Biochemist: The target is a bacterial DUF7673 domain-containing protein.

Target sequence: MQENERIALERLLDHADGLSGQSCYVADFLLAWWNAEECGGFDLTKLWALDTAIAADVVTVTGLISRVHQYPDTLGYGPRFNQLIRAWRAPAIA

Starting minibinder: SAAERQRLINELQRVKNRANLPAIVLGEETFTMSEEDAAEARELAARLGVEPEPALFVAAEDGYVADFEAWDELMRRLQ

Modelled complex:
Amino acid sequence: MQENERIALERLLDHADGLSGQSCYVADFLLAWWNAEECGGFDLTKLWALDTAIAADVVTVTGLISRVHQYPDTLGYGPRFNQLIRAWRAPAIA
Amino acid sequence: SAAERQRLINELQRVKNRANLPAIVLGEETFTMSEEDAAEARELAARLGVEPEPALFVAAEDGYVADFEAWDELMRRLQ
């Protein structure tokens, strides 16, 4: 993982912890990587609703995923993603 | 090959991510695996040269129990 990719991923995780109108779209993106089958996919048109800097970080992390072929858990982000799941997907468990 | 090995590691992680979602929501440190999930994990572990019990899971009353931290530690070593 390159340093710019790590920084972009950590910025996205920080945004997804927020309560902004864009936080849910960032969470959707990250959780589609973790488990699209259970957590849902990411609608690419949601990039139109993100601030330019956030959308750029999404593109950077997409490049990371396309290159390293690993889940975020094995990259060391398991606990951060567990928090994200609890924040954004607890009501979806039926 | 290195690519094939990585695919097997990813499939094993996918089994965990499928099985552990309810436990994550409840904030638990262990999760339950069905017989089917455990059988898939056992097959993948065999192809990776790893004994799945007790590192990945152990038999329990109505299935198998896995520990998040132990699973993550083993997966990190496999990388």

Structural biologist: All structures and binding changes here are computed predictions, not measurements.

Biochemist: What happens with Asn17→His, Leu21→Ile, Pro22→Glu and Met75→Phe in the binder?

Structural biologist: They are predicted to improve binding, giving a new running best. In helix 1, His17 keeps asparagine's hydrogen bond to the backbone of target Trp34, while its ring adds bonds to Trp34 and Asp73 and rests against Tyr71. Ile21 additionally reaches target Ile85, and binder Lys16 forms a salt bridge with Asp73. Glu22 and Phe75 make no lasting contact. Histidine plausibly contributes, but isn't isolated.

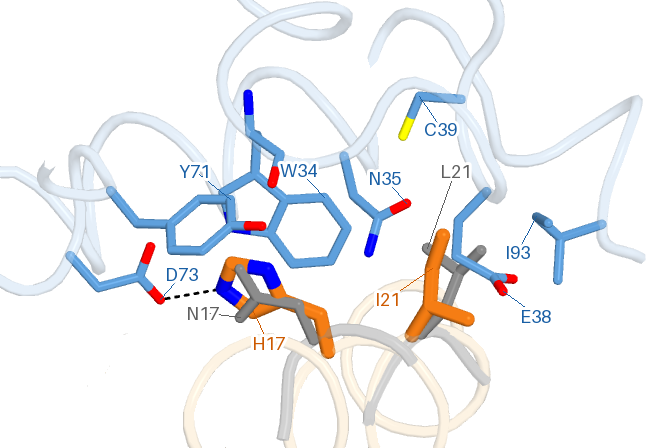
Asn17→His and Leu21→Ile near target Trp34, Glu38 and Asp73, with old side chains gray, new ones orange and target residues blue. Each close-up shows one of several predicted models, with close polar atoms joined by dashes; the text counts only contacts that most of the models share.

Biochemist: And Asn10→His, Gln13→Ser, Arg14→Asn and Arg18→Met?

Structural biologist: Predicted affinity falls sharply, with no reliable bound structure. In the running best, Asn10, Gln13 and Arg14 hydrogen-bond to the target's His69 backbone, Thr74 and Tyr71, respectively. Disturbing that whole polar row probably costs too much.

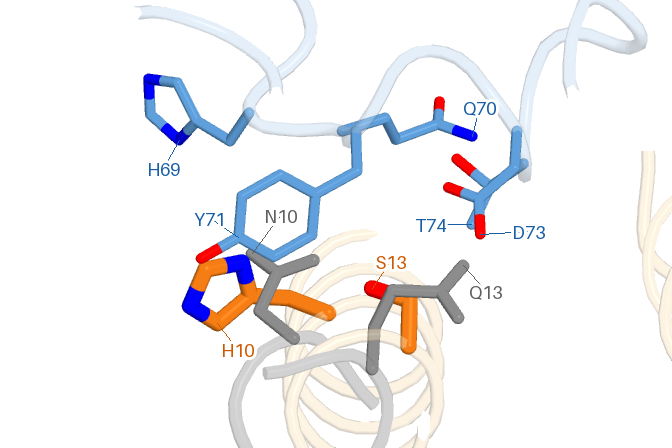
Gln13→Ser and Asn10→His beside target His69, Tyr71 and Thr74.

Biochemist: What about His17→Asn, Ala45→Met and Ala46→Glu?

Structural biologist: These are computed to be strongly unfavorable, and the binder's placement becomes uncertain. The helix 2 alanines have no stable target contacts, so suspicion falls on losing histidine's bridge between target Trp34 and Asp73, although the starting design docks with asparagine.

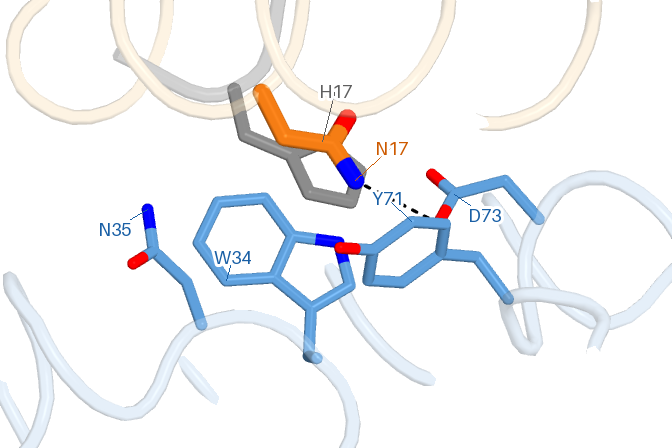
His17→Asn among target Trp34, Asn35, Tyr71 and Asp73.

Biochemist: Does Ala3→Arg alone change anything?

Structural biologist: Predicted binding is essentially unchanged, so the running best stays. Neither side chain engages the target from this early position in helix 1.

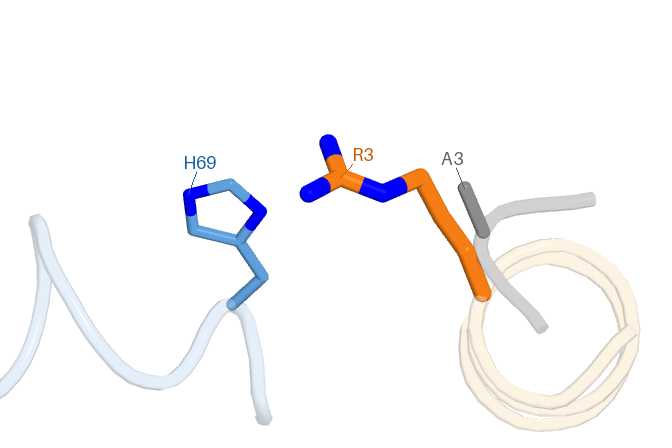
Ala3→Arg with target His69.

Biochemist: How do Arg14→Val, Lys16→Ala and Arg18→Lys fare?

Structural biologist: The variant ranks worse. Valine touches target Tyr71 but cannot make arginine's hydrogen bond, and alanine gives up the salt bridge to target Asp73. Binder Asp72 also sits near that aspartate, so the loss may reflect both missing bonds and repulsion.

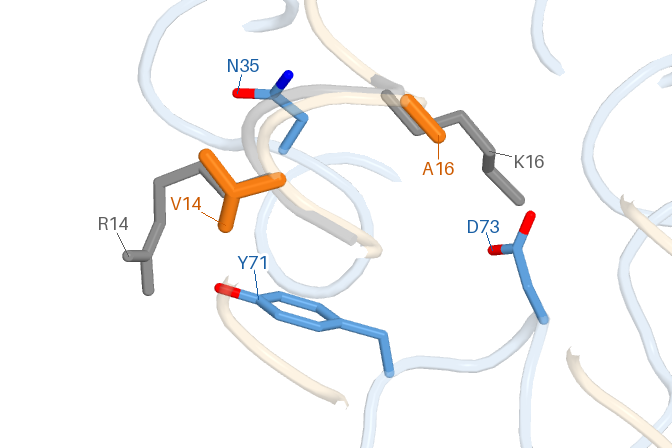
Arg14→Val and Lys16→Ala near target Tyr71 and Asp73.

Biochemist: Next come Gln13→Arg, Arg14→His, Ile21→Val and Ile24→Leu.

Structural biologist: Predicted binding is greatly reduced, leaving no trustworthy complex. Besides altering the polar row, this step reshapes both isoleucines that lie against target Trp34 and Ile85. A shorter or differently branched side chain may fit there poorly, but the effects can't be separated.

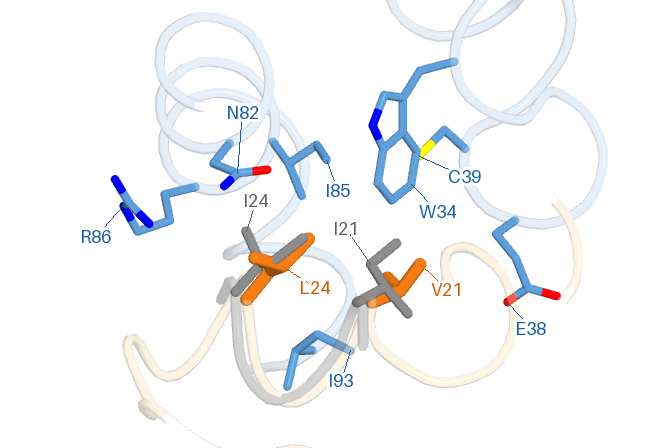
Ile24→Leu and Ile21→Val around target Trp34, Glu38 and Ile85.

Biochemist: What do Gln6→Leu, Val25→Leu and Leu26→Ala do?

Structural biologist: Predicted affinity rises, and all three carry forward. Leu6 trades a hydrogen bond to target Gln70 for packing against His69 and Gln70. Leu25 keeps valine's contact with target Ala90 but exchanges Ile93 for Ile85 and Arg89, suggesting its extra length suits that surface. Position 26 has no persistent contact either way.

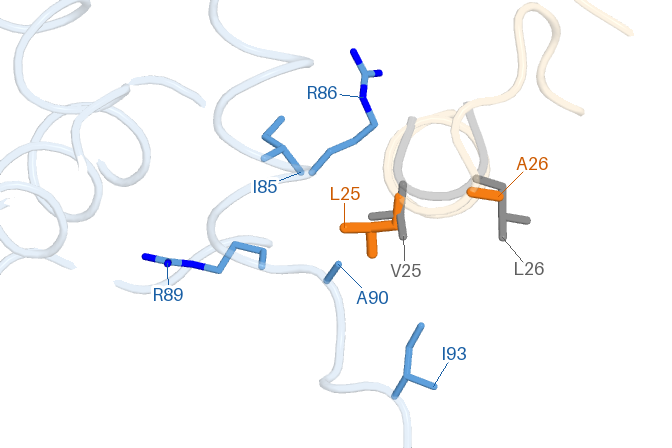
Val25→Leu and Leu26→Ala near target Ile85, Arg89 and Ala90.

Biochemist: And His17→Asn with Leu25→Val and Arg76→Ala?

Structural biologist: This ranks far worse, without a dependable binding mode. The swaps remove histidine's network and shorten the side chain reaching target Ile85 and Arg89; binder Arg76 has no firm contact to lose. Asn17 recurs in a large drop, again accompanied by other swaps.

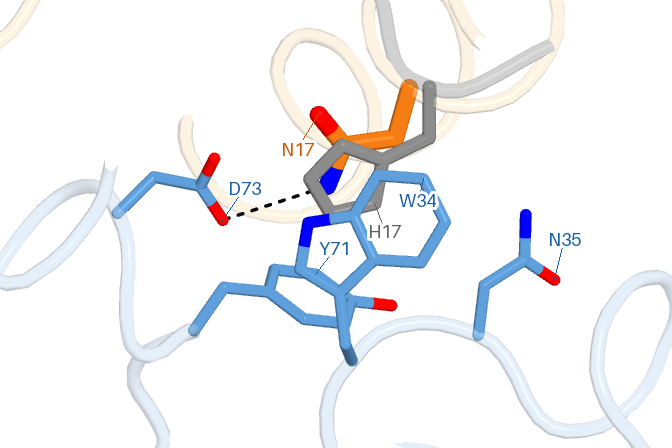
His17→Asn beside target Trp34 and Asp73.

Biochemist: What follows from Asn10→Gln, Lys16→Val and Gln79→Glu?

Structural biologist: They are predicted to impair binding. Gln10 preserves asparagine's contacts with target His69 and Tyr71. However, Val16 loses the salt bridge to target Asp73, and Glu79, at the binder's tail, lets go of target Thr74. Those losses seem likelier causes.

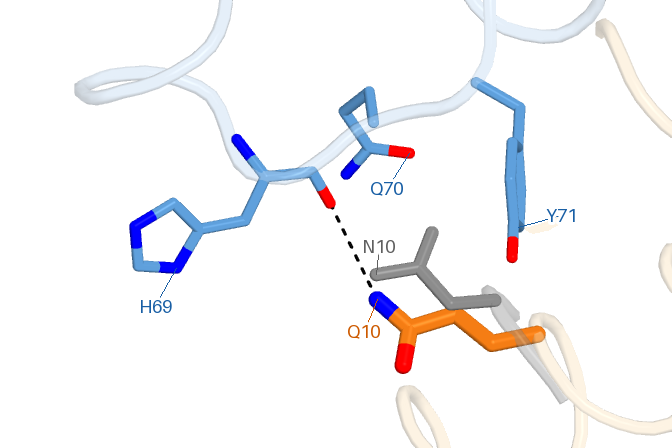
Asn10→Gln near target His69, Gln70 and Tyr71.

Biochemist: How about Ala45→Met by itself?

Structural biologist: It is computed to be favorable and joins the running best. Neither residue holds onto the target from helix 2, so contacts don't explain the gain. It does make methionine a less likely culprit in the earlier step with Asn17 and Glu46.

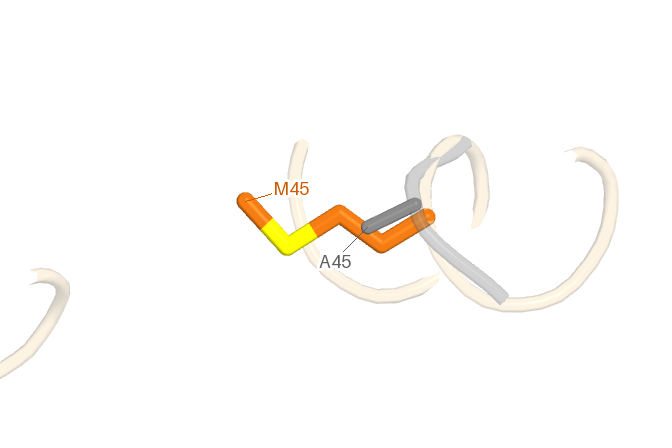
Ala45→Met, with no target residue close enough to draw.

Biochemist: And Asn20→Gly, Glu53→Asp and Ala60→Asp?

Structural biologist: Predicted binding is improved, so these are kept. Asn20 only grazes target Trp34, and neither glycine nor the new loop aspartates make lasting contact. Binder Gln79 even leaves target Thr74, and binder Asp72 approaches the like-charged Asp73. The interface offers no clear explanation.

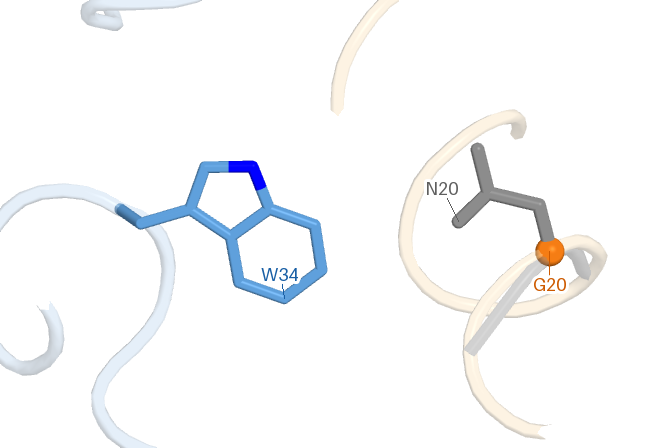
Asn20→Gly beside target Trp34.

Biochemist: What comes of Leu6→Lys and Arg76→Tyr?

Structural biologist: The pair ranks better and becomes the running best. Lys6 gives up leucine's contact with target Gln70, still lies against His69, and adds a hydrogen bond to the Val68 backbone. A long chain with a donor tip seems suited to this spot. Tyr76, in helix 3, merely brushes target Thr74, though its share is unknown.

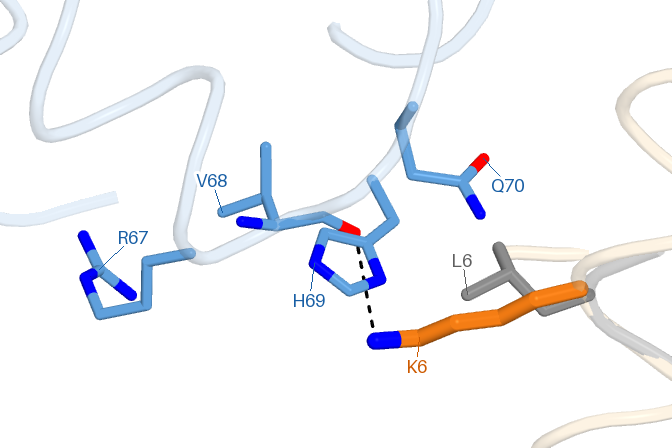
Leu6→Lys near target Val68, His69 and Gln70.

Biochemist: Now Lys16→Gln, Arg18→His and Leu25→His?

Structural biologist: They are predicted to impair binding severely, and no convincing complex emerges. Neutral glutamine cannot form the salt bridge with target Asp73, and a polar ring may suit the surface around target Ile85 and Ala90 less than leucine does. Binder Arg18 has only a glancing contact with target Glu38 to lose.

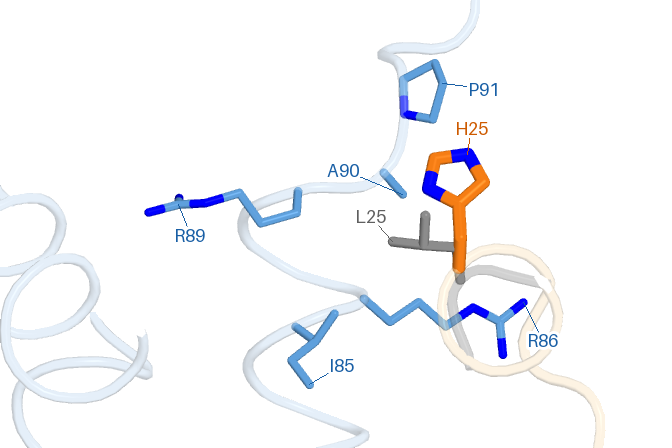
Leu25→His, laid onto the earlier design's pose, near target Ile85, Arg89 and Ala90.

Biochemist: What does Asn10→Leu do alone?

Structural biologist: Predicted affinity falls steeply. Leucine packs against target Gln70 and Tyr71, but loses the hydrogen bond to the His69 backbone that both asparagine and glutamine make. Binder Gln13 also switches its bond from target Thr74 to Asp73, and His17 loses one to Asn35. The amide apparently anchors the surrounding network.

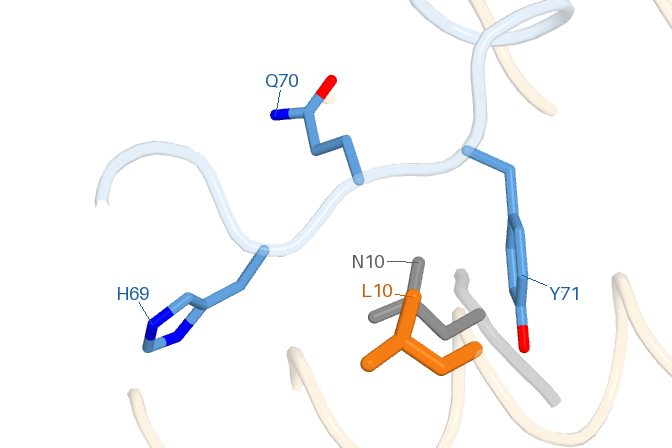
Asn10→Leu beside target His69, Gln70 and Tyr71.

Biochemist: And Lys6→Leu, Arg14→Ala, Ala26→Ser and Gly27→Lys?

Structural biologist: The combination ranks much worse. Leu6 forfeits the bond to target Val68, and Ala14 scarcely reaches Tyr71, which arginine both bonds to and packs against. Ser26 makes no stable contact. New contacts from binder Lys27 and the Ile24 backbone to target Arg86 evidently don't compensate.

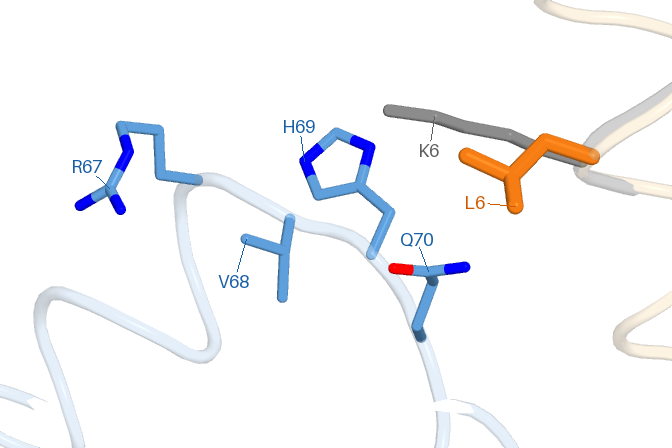
Lys6→Leu with target Val68, His69 and Gln70.

Biochemist: What about His17→Met and Ile24→Val?

Structural biologist: Predicted binding is drastically reduced, and the docking is unreliable. Methionine cannot reproduce histidine's hydrogen bonds with target Trp34, Asn35 and Asp73, while valine offers less bulk against Trp34, Asn82 and Ile85. Either could be responsible.

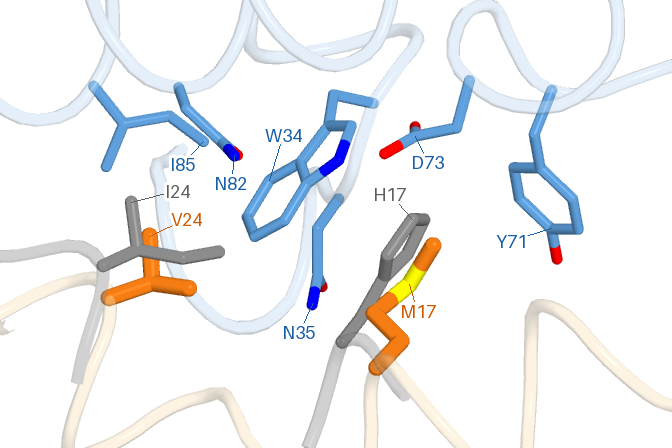
His17→Met and Ile24→Val near target Trp34, Asp73 and Ile85.

Biochemist: Which design comes out best overall?

Structural biologist: The one from the Leu6→Lys and Arg76→Tyr step. It ranks far better than the start, with a confidently predicted interface.

Its sequence: SAAERKRLINELQRVKHRAGIEAILAGEETFTMSEEDAAEARELMARLGVEPDPALFVADEDGYVADFEAWDELFYRLQ

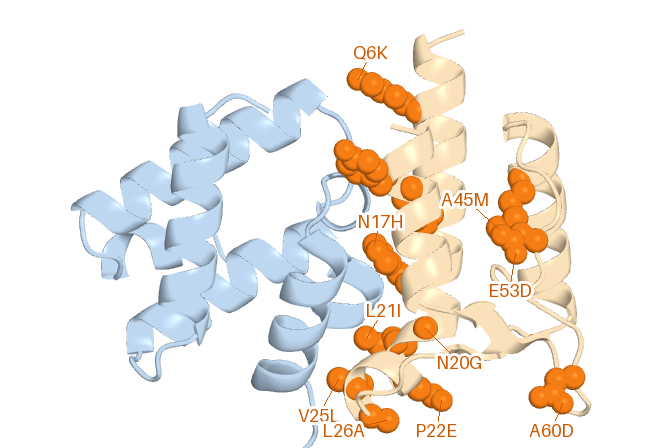
The final complex, with the target pale blue, the binder pale orange and side chains differing from the start as orange spheres.

Biochemist: So what does this target want from a binder?

Structural biologist: The predictions favor one helix presenting a polar stretch followed by a hydrophobic one. The polar stretch needs hydrogen-bonding side chains: binder Lys6 and Asn10 for the target backbone at Val68 and His69, Gln13 for Thr74, and Arg14 for Tyr71. Binder Lys16 supplies positive charge for target Asp73, and His17 links that aspartate to Trp34 and Asn35. Beyond them, binder Ile21 and Ile24 cover target Trp34, while Ile24 and Leu25 meet Ile85.

The predictions argue against replacing those polar groups with hydrocarbon, neutralizing position 16, or shrinking the hydrophobic side chains. Position 10 gives the cleanest evidence, since the other preferences rest on combined swaps. Away from the interface, Met45 is favored for reasons the contacts don't reveal.